Nanobody design against a DUF1476 protein

The starting design is a 117-residue nanobody whose three binding loops, CDR1, CDR2 and CDR3, rest on a mostly helical face of a DUF1476 domain-containing protein from Polymorphobacter. All structures and changes in binding here come from computation, not from experiment.

Target sequence: MTTFDEREAGFEAKFTHDADVEFRIVARANKLLGTWAAGKLGMTPEASEDYARTVVHAEFEKAGHQGVFDKIFSDLAVRGIGISAADVRAAMDATQAEARHQIMDVA

Starting nanobody: QVQLVESGGGLVQAGGSLRLSCAASGIDIIIIIMAWYRQDPGKQRALVARIYTDDNTKYDDSVKGRFTISRDNAKNTVHLQMNSLKPEDTAVYYCNADDLFGEEEYWGQGTQVTVSS

This is the structural model for those sequences.
């Protein structure tokens, strides 16, 4: 049941998406993630926007998702913020899902 | 302030080549989907070539194999190498930047390409 349902859902998602939309979802997700991390770091609104921009930059460099994870985890760890690697990965998954929801519901 | 400045247009004979350049300032093209569009009088701008942030590209069918889009992130510049030019390639060419972070689109002022037979 899980395998069949996952295959069917995946087929529908692939059939209705185009590549440009996926780039926009990834960018929105990393903007949300950067804002989340900036909040943990206690940044002002202006600094938060600049930080989120650097997170989006990290995604679109050759290192991709790993580059984003490394940046966020390192920045939090250096500041002594008690957020684990698993918590950062969970935030990455959650912001990806939220970004997809935001973009797909507007379309 | 974001600016896109095209250069490299001009008059060339059929079969010739041109290299268009688009210099961006006020924005970092690493997080930008860059493209070249063309515009014919009285028509909407039409996509010629697009380069994504991972260097994947898309081309209009009429230019595949003849045109190559590329980017130089260090110089913040995008290029369109136009080979085997035909009279029907005559148009105003525009640089386009689709900012994924700000979710805004920017356009250059255009550069004329004229291909004589």
């Amino acid at each position: 049941m899980t395998t069949f349902d996952e295959r069917e859902a995946g087929f529908e998602a692939k059939f209705t998406h185009d590549a440009d939309v996926e780039f926009r979802i990834v960018a929105r997700a990393n903007k949300l993630l950067g804002t989340w991390a900036a909040g943990k770091l206690g940044m002002t609104p202006e600094a938060s926007e600049d930080y989120a921009r650097t997170v989006v930059h990290a995604e679109f460099e050759k290192a991709g998702h790993q580059g984003v994870f490394d940046k966020i985890f390192s920045d939090l760890a250096v500041r002594g913020i008690g957020i684990s690697a698993a918590d950062v990965r969970a935030a990455m998954d959650a912001t990806q899902a939220e970004a997809r929801h935001q973009i797909m519901d507007v379309a | 302030q974001v600016q896109l400045v095209e250069s490299g247009g001009g008059l060339v004979q059929a079969g010739g080549s041109l290299r268009l350049s688009c210099a961006a300032s006020g924005i970092d093209i690493i997080i930008i989907i860059m493209a070249w569009y063309r515009q014919d009088p009285g028509k909407q701008r039409a996509l010629v070539a697009r380069i994504y942030t991972d260097d994947n590209t898309k081309y209009d069918d009429s230019v595949k194999g003849r045109f190559t889009i590329s980017r130089d992130n260090a110089k913040n510049t995008v290029h369109l190498q136009m080979n085997s030019l035909k009279p029907e390639d005559t148009a105003v060419y525009y640089c386009n930047a689709d900012d994924l972070f700000g979710e805004e689109e920017y356009w250059g002022q255009g550069t004329q390409v004229t291909v004589s037979s």

Numbering runs sequentially along each chain, not by an antibody scheme. The nanobody's CDR1 lies over target Val56 and His57, while CDR2 covers target Asp20, Phe23 and Phe60. CDR3 sets Leu100 and Phe101 against the helices. Salt bridges join nanobody Arg50, Asp98 and Glu103 to target Asp20, Arg24 and Arg28, respectively.

Each round makes replacements in the nanobody and is compared with the running best, initially this design.

Q: Leu100 in CDR3 rests against target Arg24, Ala27 and Phe60. What does Leu100 to Ser do?

A: It is predicted to impair binding greatly, and no reliable placement on the target emerges. Small, polar serine probably leaves a largely nonpolar hollow unfilled.

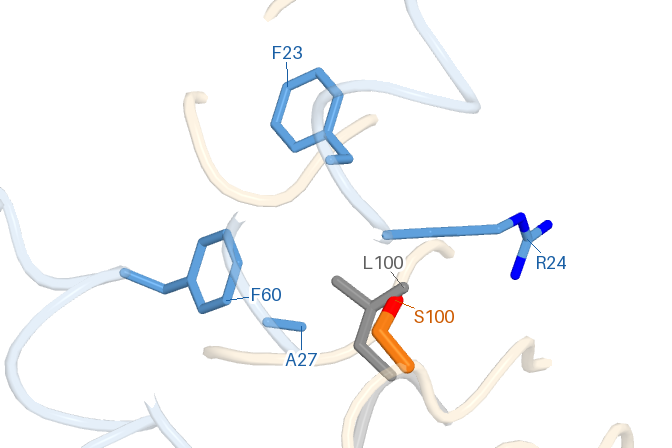
Leu100 to Ser near target Phe23, Arg24, Ala27 and Phe60, with the old side chain gray, the new one orange and target residues blue. These views use one predicted model apiece and draw its polar contacts as dashes; a bond that most other predictions lack is treated as absent in the text.

Q: Beside that leucine, Phe101 touches target Lys31, Glu49, Ala52, Arg53 and Val56, and its backbone hydrogen-bonds to Lys31. What follows from Leu100 to Tyr with Phe101 to Arg?

A: Binding is predicted to be greatly impaired, with the complex left uncertain. Tyrosine may be too bulky, and arginine would bring positive charge near target Lys31 and Arg53, but the effects cannot be separated.

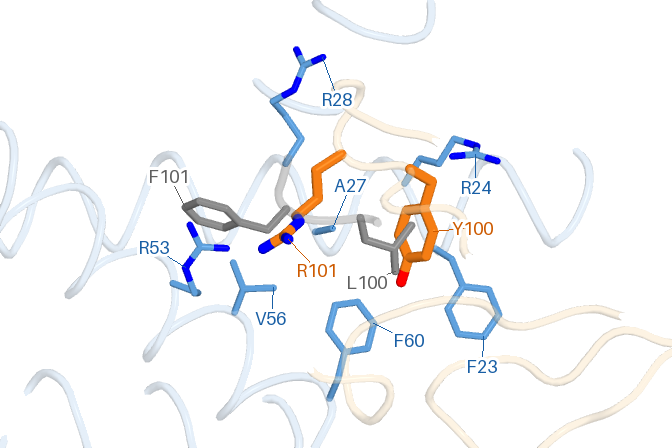
Leu100 to Tyr and Phe101 to Arg, with target Phe23, Arg24, Arg53, Val56 and Phe60.

Q: In CDR2, Asp54 leans on target Phe23. How does Asp54 to Ser fare?

A: The replacement is predicted to impair binding, and the nanobody's position becomes doubtful. That contact explains little, though aspartate may help shape the loop.

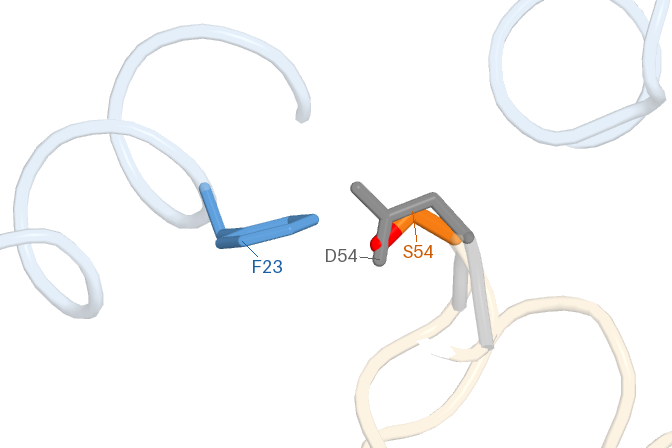
Asp54 to Ser beside target Phe23.

Q: Gly102 in CDR3 has no consistent contact with the target. What about Gly102 to Thr?

A: This is predicted to improve binding and joins the running best. Threonine only grazes target Arg53, so the gain may come from stiffening the backbone next to Phe101.

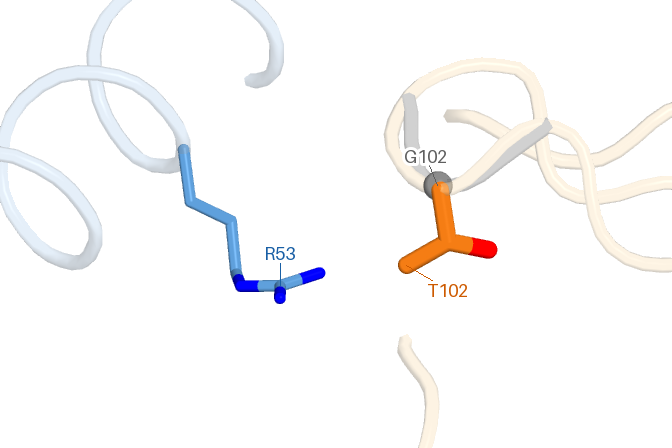
Gly102 to Thr beside target Arg53.

Q: Glu103 in CDR3 forms the salt bridge with target Arg28. What happens with Glu103 to Gln?

A: Predicted binding is greatly impaired, and no dependable complex is found. Glutamine is nearly the same size but neutral, which suggests that the charge is what counts.

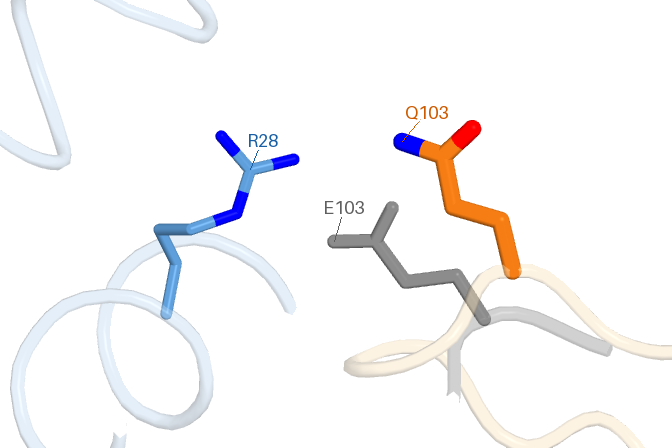
Glu103 to Gln beside target Arg28.

Q: Ile33 in CDR1 brushes target Phe23, and Thr53 in CDR2 meets target Phe60. What comes of Ile33 to Leu with Thr53 to Pro?

A: Together they are predicted to improve binding, and both are carried forward. Leu33 lightly touches target Phe23 and Arg24, Pro53 contacts both Phe23 and Phe60, and nanobody Tyr52 now reaches target Ala19. Proline's rigid, nonpolar ring plausibly suits the aromatic patch, although this round cannot divide the credit.

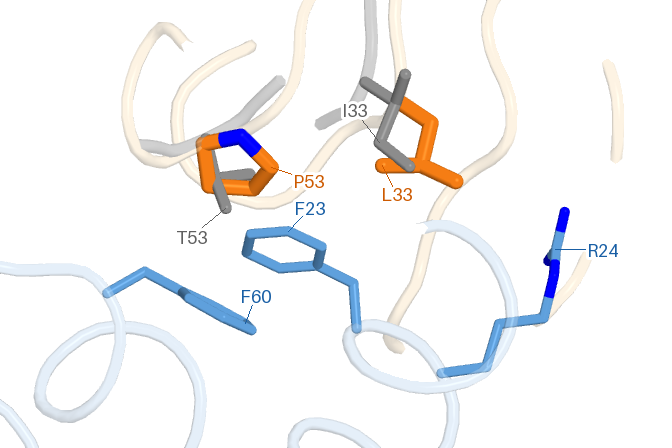
Ile33 to Leu and Thr53 to Pro, with target Phe23, Arg24 and Phe60.

Q: Asn56 in CDR2 keeps no regular contact with the target. What is the effect of Asn56 to Thr?

A: Binding is predicted to stay about the same, so the running best keeps asparagine. Threonine also stays clear of the target, which probably explains the indifference.

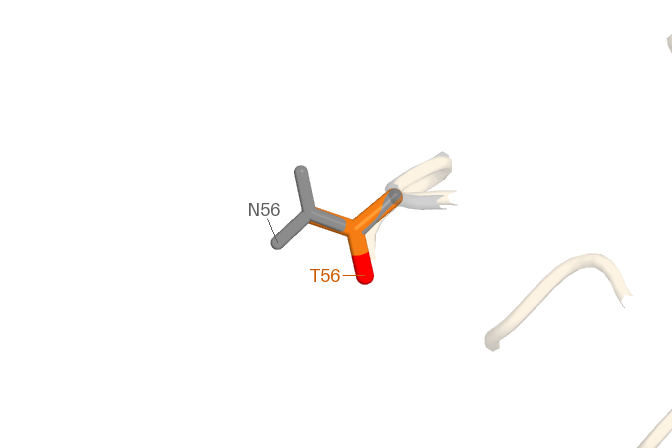
Asn56 to Thr, with no target residue near enough to draw.

Q: Leu33 skims target Phe23 and Arg24, while Asp54 rests on Phe23. Suppose we make Leu33 to Ile and Asp54 to Glu?

A: The pair is predicted to impair binding. The nanobody shifts, Ile33 meets target Asp20, and nanobody Tyr52 loses target Ala19. Glu54 touches target Phe60 but sits near target Glu59, so repulsion between like charges may contribute.

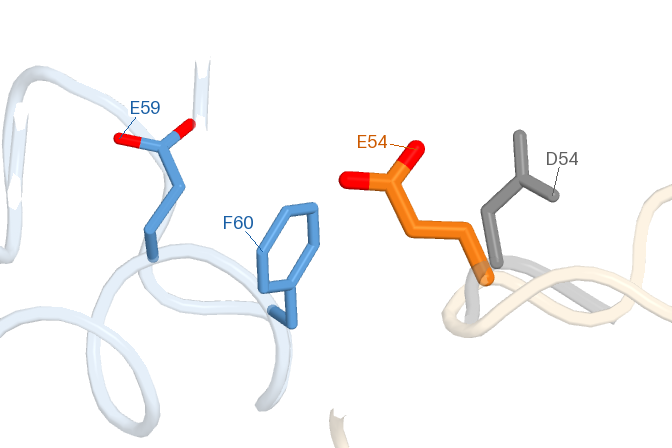
Asp54 to Glu, with target Glu59 and Phe60.

Q: Leu100 now nestles among target Phe23, Arg24, Ala27 and Phe60. How does Leu100 to Asn compare?

A: It is predicted to impair binding severely. Asparagine hydrogen-bonds to Arg24 and still touches Ala27, but loses both phenylalanines. A polar bond apparently cannot make up for hydrophobic contact here, even from a side chain of similar size.

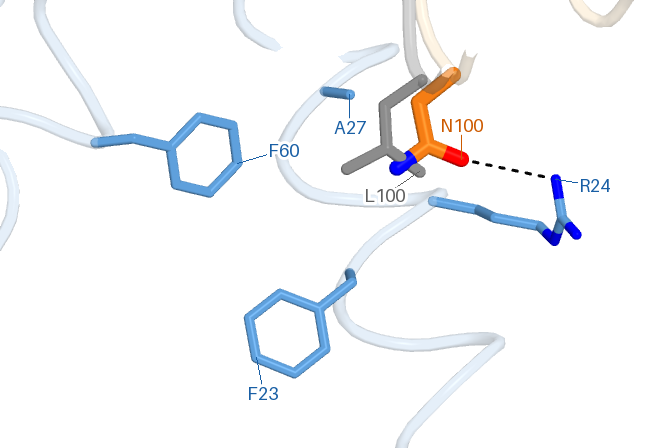
Leu100 to Asn among target Phe23, Arg24, Ala27 and Phe60.

Q: Ile32 in CDR1 makes no lasting contact with the target. What does Ile32 to Asn do?

A: Binding is predicted to improve, and Asn32 enters the running best. It does not engage the target either, so contacts offer no explanation. A polar residue may simply suit this spot in a very hydrophobic loop.

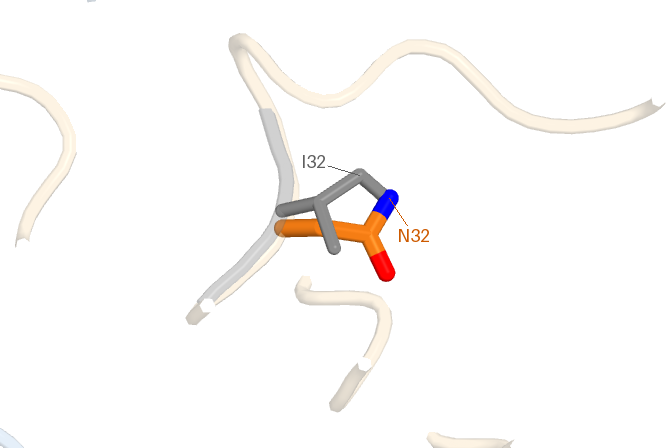
Ile32 to Asn, with no target residue near enough to draw.

Q: Tyr52 in CDR2 lies along target Ala19, Asp20 and Phe23 and hydrogen-bonds to Asp20. Phe101 still spans its site from target Lys31 to Val56. What about Tyr52 to Phe with Phe101 to Ile?

A: These are predicted to impair binding greatly. Phe52 keeps its neighbors but loses the hydrogen bond. Ile101 retains the backbone bond to Lys31, yet otherwise touches only target Arg53 and Val56. The nanobody shifts, its Ile30 and Ile31 lose target His57 and Val56 respectively, and its Asp28 comes close to the like-charged target Glu61. Either replacement could be responsible.

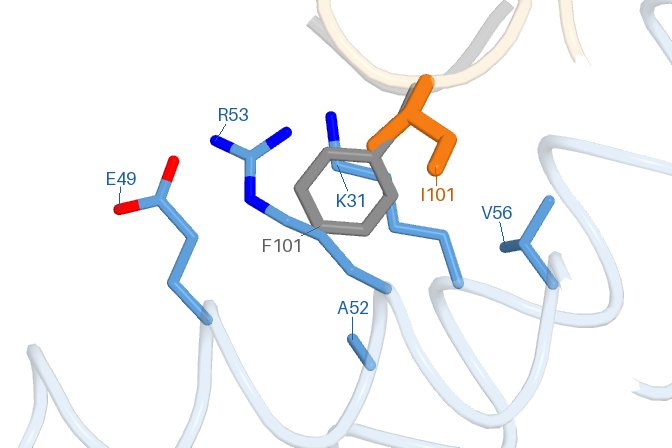
Phe101 to Ile, with target Lys31, Glu49, Ala52, Arg53 and Val56.

Q: Ile31 in CDR1 covers target Val56, His57 and Phe60, and Tyr52 has its ring contacts and its bond to target Asp20. What follows from Ile31 to Ser with Tyr52 to Lys?

A: Predicted binding is sharply impaired. Ser31 keeps only Phe60, while Lys52 forms a salt bridge with Asp20 and touches target Phe23 but loses Ala19. The new charge pair seems unable to repay the nonpolar surface lost across both positions.

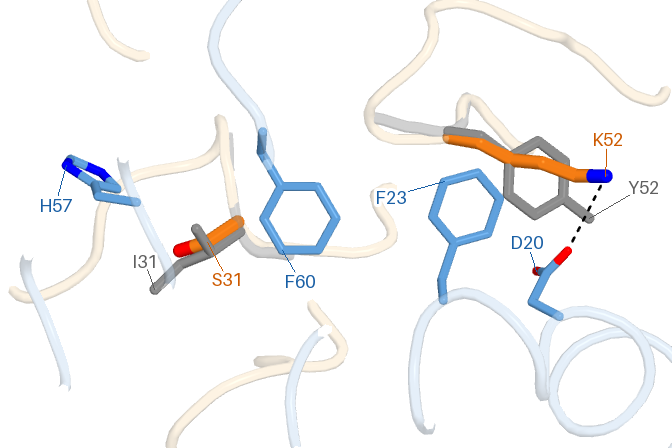
Ile31 to Ser and Tyr52 to Lys, with target Asp20, Phe23, His57 and Phe60.

Q: Pro53 sits against target Phe23 and Phe60. How does Pro53 to Val fare?

A: Valine is predicted to impair binding. It touches the same rings, but nanobody Ile31 loses Phe60. Proline may therefore supply a useful loop shape as well as nonpolar surface.

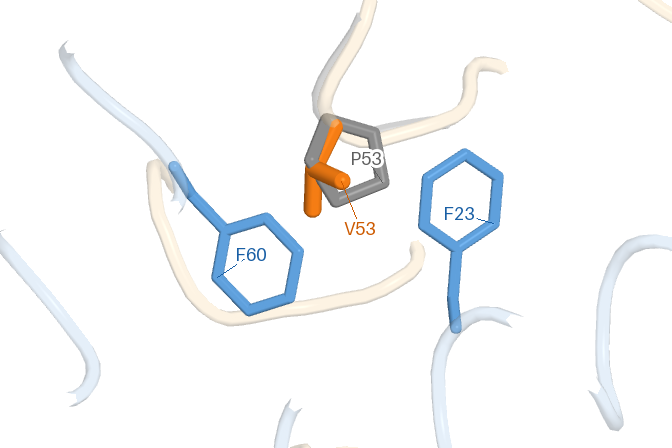
Pro53 to Val beside target Phe23 and Phe60.

Q: Phe101 reaches target Lys31, Glu49, Ala52, Arg53 and Val56. What happens with Phe101 to Val?

A: Binding is predicted to be impaired. Valine preserves the backbone hydrogen bond and touches Lys31 and Val56, but gives up the rest, although nanobody Ile31 picks up Arg53. It is probably too short to fill the site.

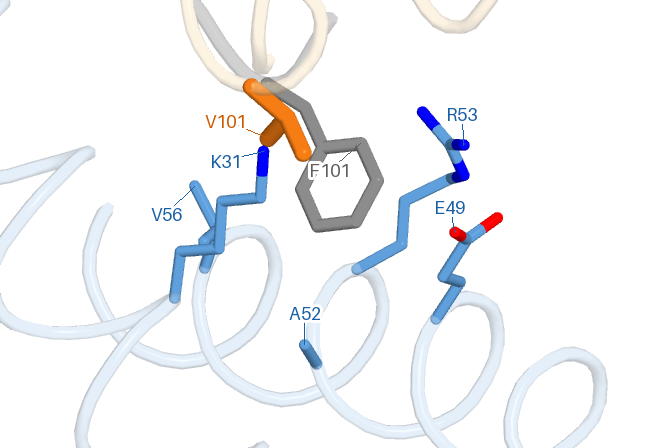
Phe101 to Val, with target Lys31, Glu49, Ala52, Arg53 and Val56.

Q: With Phe101 in that same site and Glu103 paired with target Arg28, what comes of Phe101 to Met and Glu103 to Asn?

A: The combination is predicted to impair binding greatly. Met101 keeps most of the ring's neighbors but loses target Glu49 and the backbone bond to Lys31. Asn103 trades its salt bridge for a hydrogen bond to target Arg24. Nanobody Asp99 gains a bridge to target Arg53, while nanobody Arg50 loses its bridge to Asp20. Removing the charge at 103 is a likely contributor, given the glutamine result.

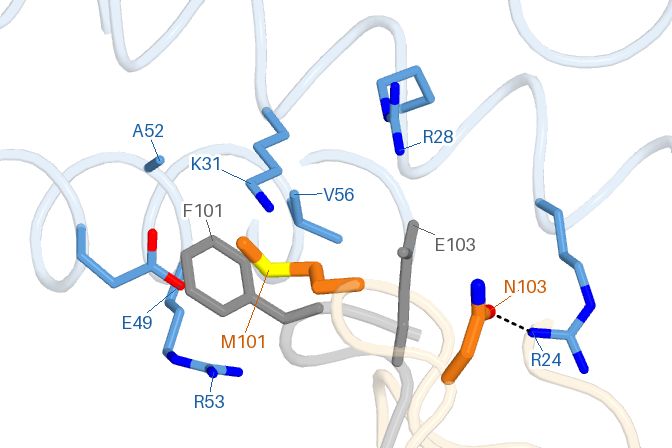
Phe101 to Met and Glu103 to Asn, with target Arg24, Arg28, Lys31, Arg53 and Val56.

Q: In the running best, Leu33 now rests against target Asp20. What does Leu33 to Ala do?

A: It is predicted to impair binding. Alanine falls short of the target, and the salt bridge from nanobody Arg50 to Asp20 disappears. Leucine's bulk may help hold that pair in position.

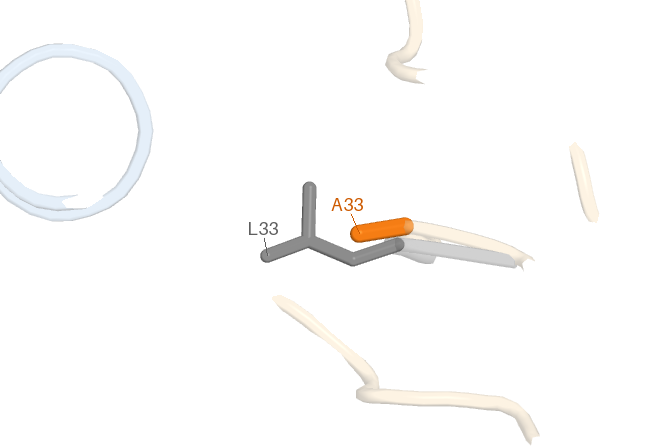
Leu33 to Ala, with no target residue near enough to draw.

Q: Tyr52 hydrogen-bonds to target Asp20, and Phe101 lies between target Lys31 and Val56. Suppose we make Tyr52 to Phe and Phe101 to His?

A: Binding is predicted to be heavily impaired, and the arrangement of the complex is unclear. Phenylalanine lacks the bonding hydroxyl, and histidine offers a smaller, more polar ring. Both could matter.

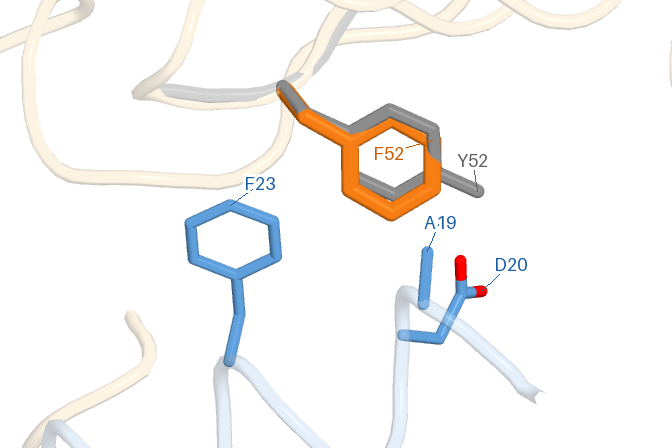
Tyr52 to Phe, with target Ala19, Asp20 and Phe23.

Q: The ring of Phe101 touches target Ala52 and Val56 as well as the charged Lys31, Glu49 and Arg53. What about Phe101 to Gln?

A: Glutamine is predicted to impair binding greatly, leaving no trustworthy placement. Despite its charged residues, the site seems to act as a nonpolar surface, probably through their hydrocarbon stems.

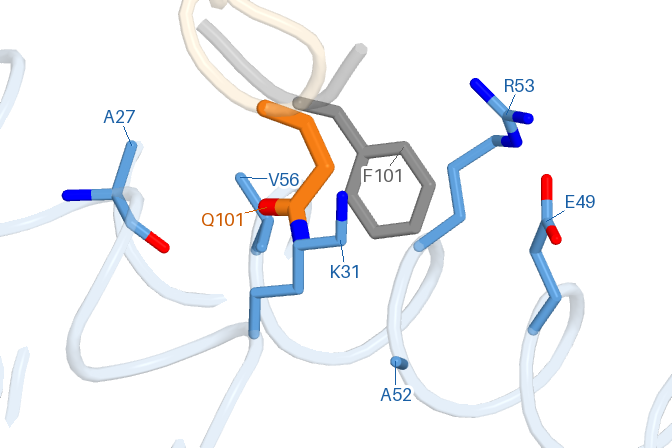
Phe101 to Gln, with target Lys31, Glu49, Ala52, Arg53 and Val56.

Q: Starting from those same ring contacts, how does Phe101 to Leu compare?

A: This replacement is predicted to impair binding. Leucine keeps the backbone bond and touches target Lys31 and Arg53, but loses Glu49, Ala52 and Val56. Nanobody Ile30 and Leu33 gain target Glu61 and Phe23, respectively. Like valine, leucine costs less than glutamine, suggesting that hydrophobicity helps but the broad ring fits better.

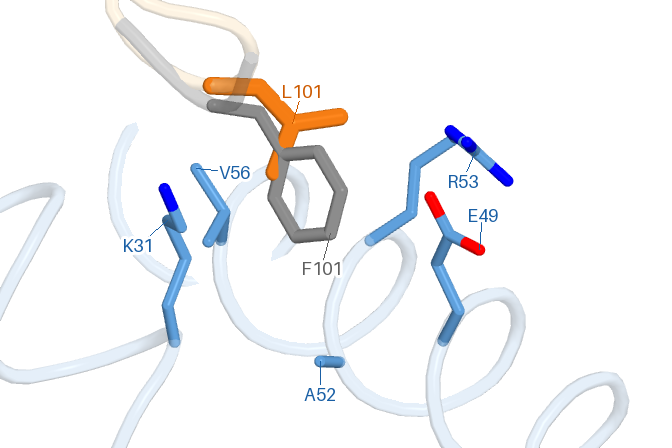
Phe101 to Leu, with target Lys31, Glu49, Ala52, Arg53 and Val56.

The best design overall carries Ile32 to Asn, Ile33 to Leu, Thr53 to Pro and Gly102 to Thr. It is predicted to bind far better than the start, and its interface is modelled with confidence.

Final nanobody: QVQLVESGGGLVQAGGSLRLSCAASGIDIIINLMAWYRQDPGKQRALVARIYPDDNTKYDDSVKGRFTISRDNAKNTVHLQMNSLKPEDTAVYYCNADDLFTEEEYWGQGTQVTVSS

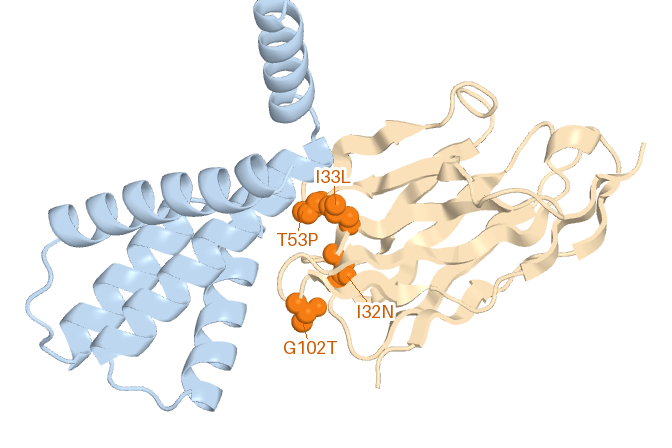
The whole final complex, with the target pale blue, the nanobody pale orange and the side chains that differ from the start as orange spheres.

For this target, the predictions favor a hydrophobic center flanked by complementary charges. In the nanobody's CDR3, that means leucine at 100 against target Phe23 and Phe60, phenylalanine at 101 between target Lys31 and Val56, and a negative charge at 103 for target Arg28. Proline at 53 suits the target's aromatic patch, aspartate is preferred at 54, and 33 benefits from leucine's bulk. Threonine at 102 and asparagine at 32 help with little or no direct contact.

Nanobody Tyr52 at target Asp20 and Ile31 at target Val56 and His57 also look worth keeping, although they were changed only alongside other residues. The salt bridges from nanobody Arg50 and Asp98 persist in the final model but were never tested directly.

The predictions argue against polar residues at nanobody positions 100 and 101, smaller side chains at 33 and 101, and loss of the charge at 103. More tentatively, they discourage placing an acidic side chain close to target Glu59 or Glu61.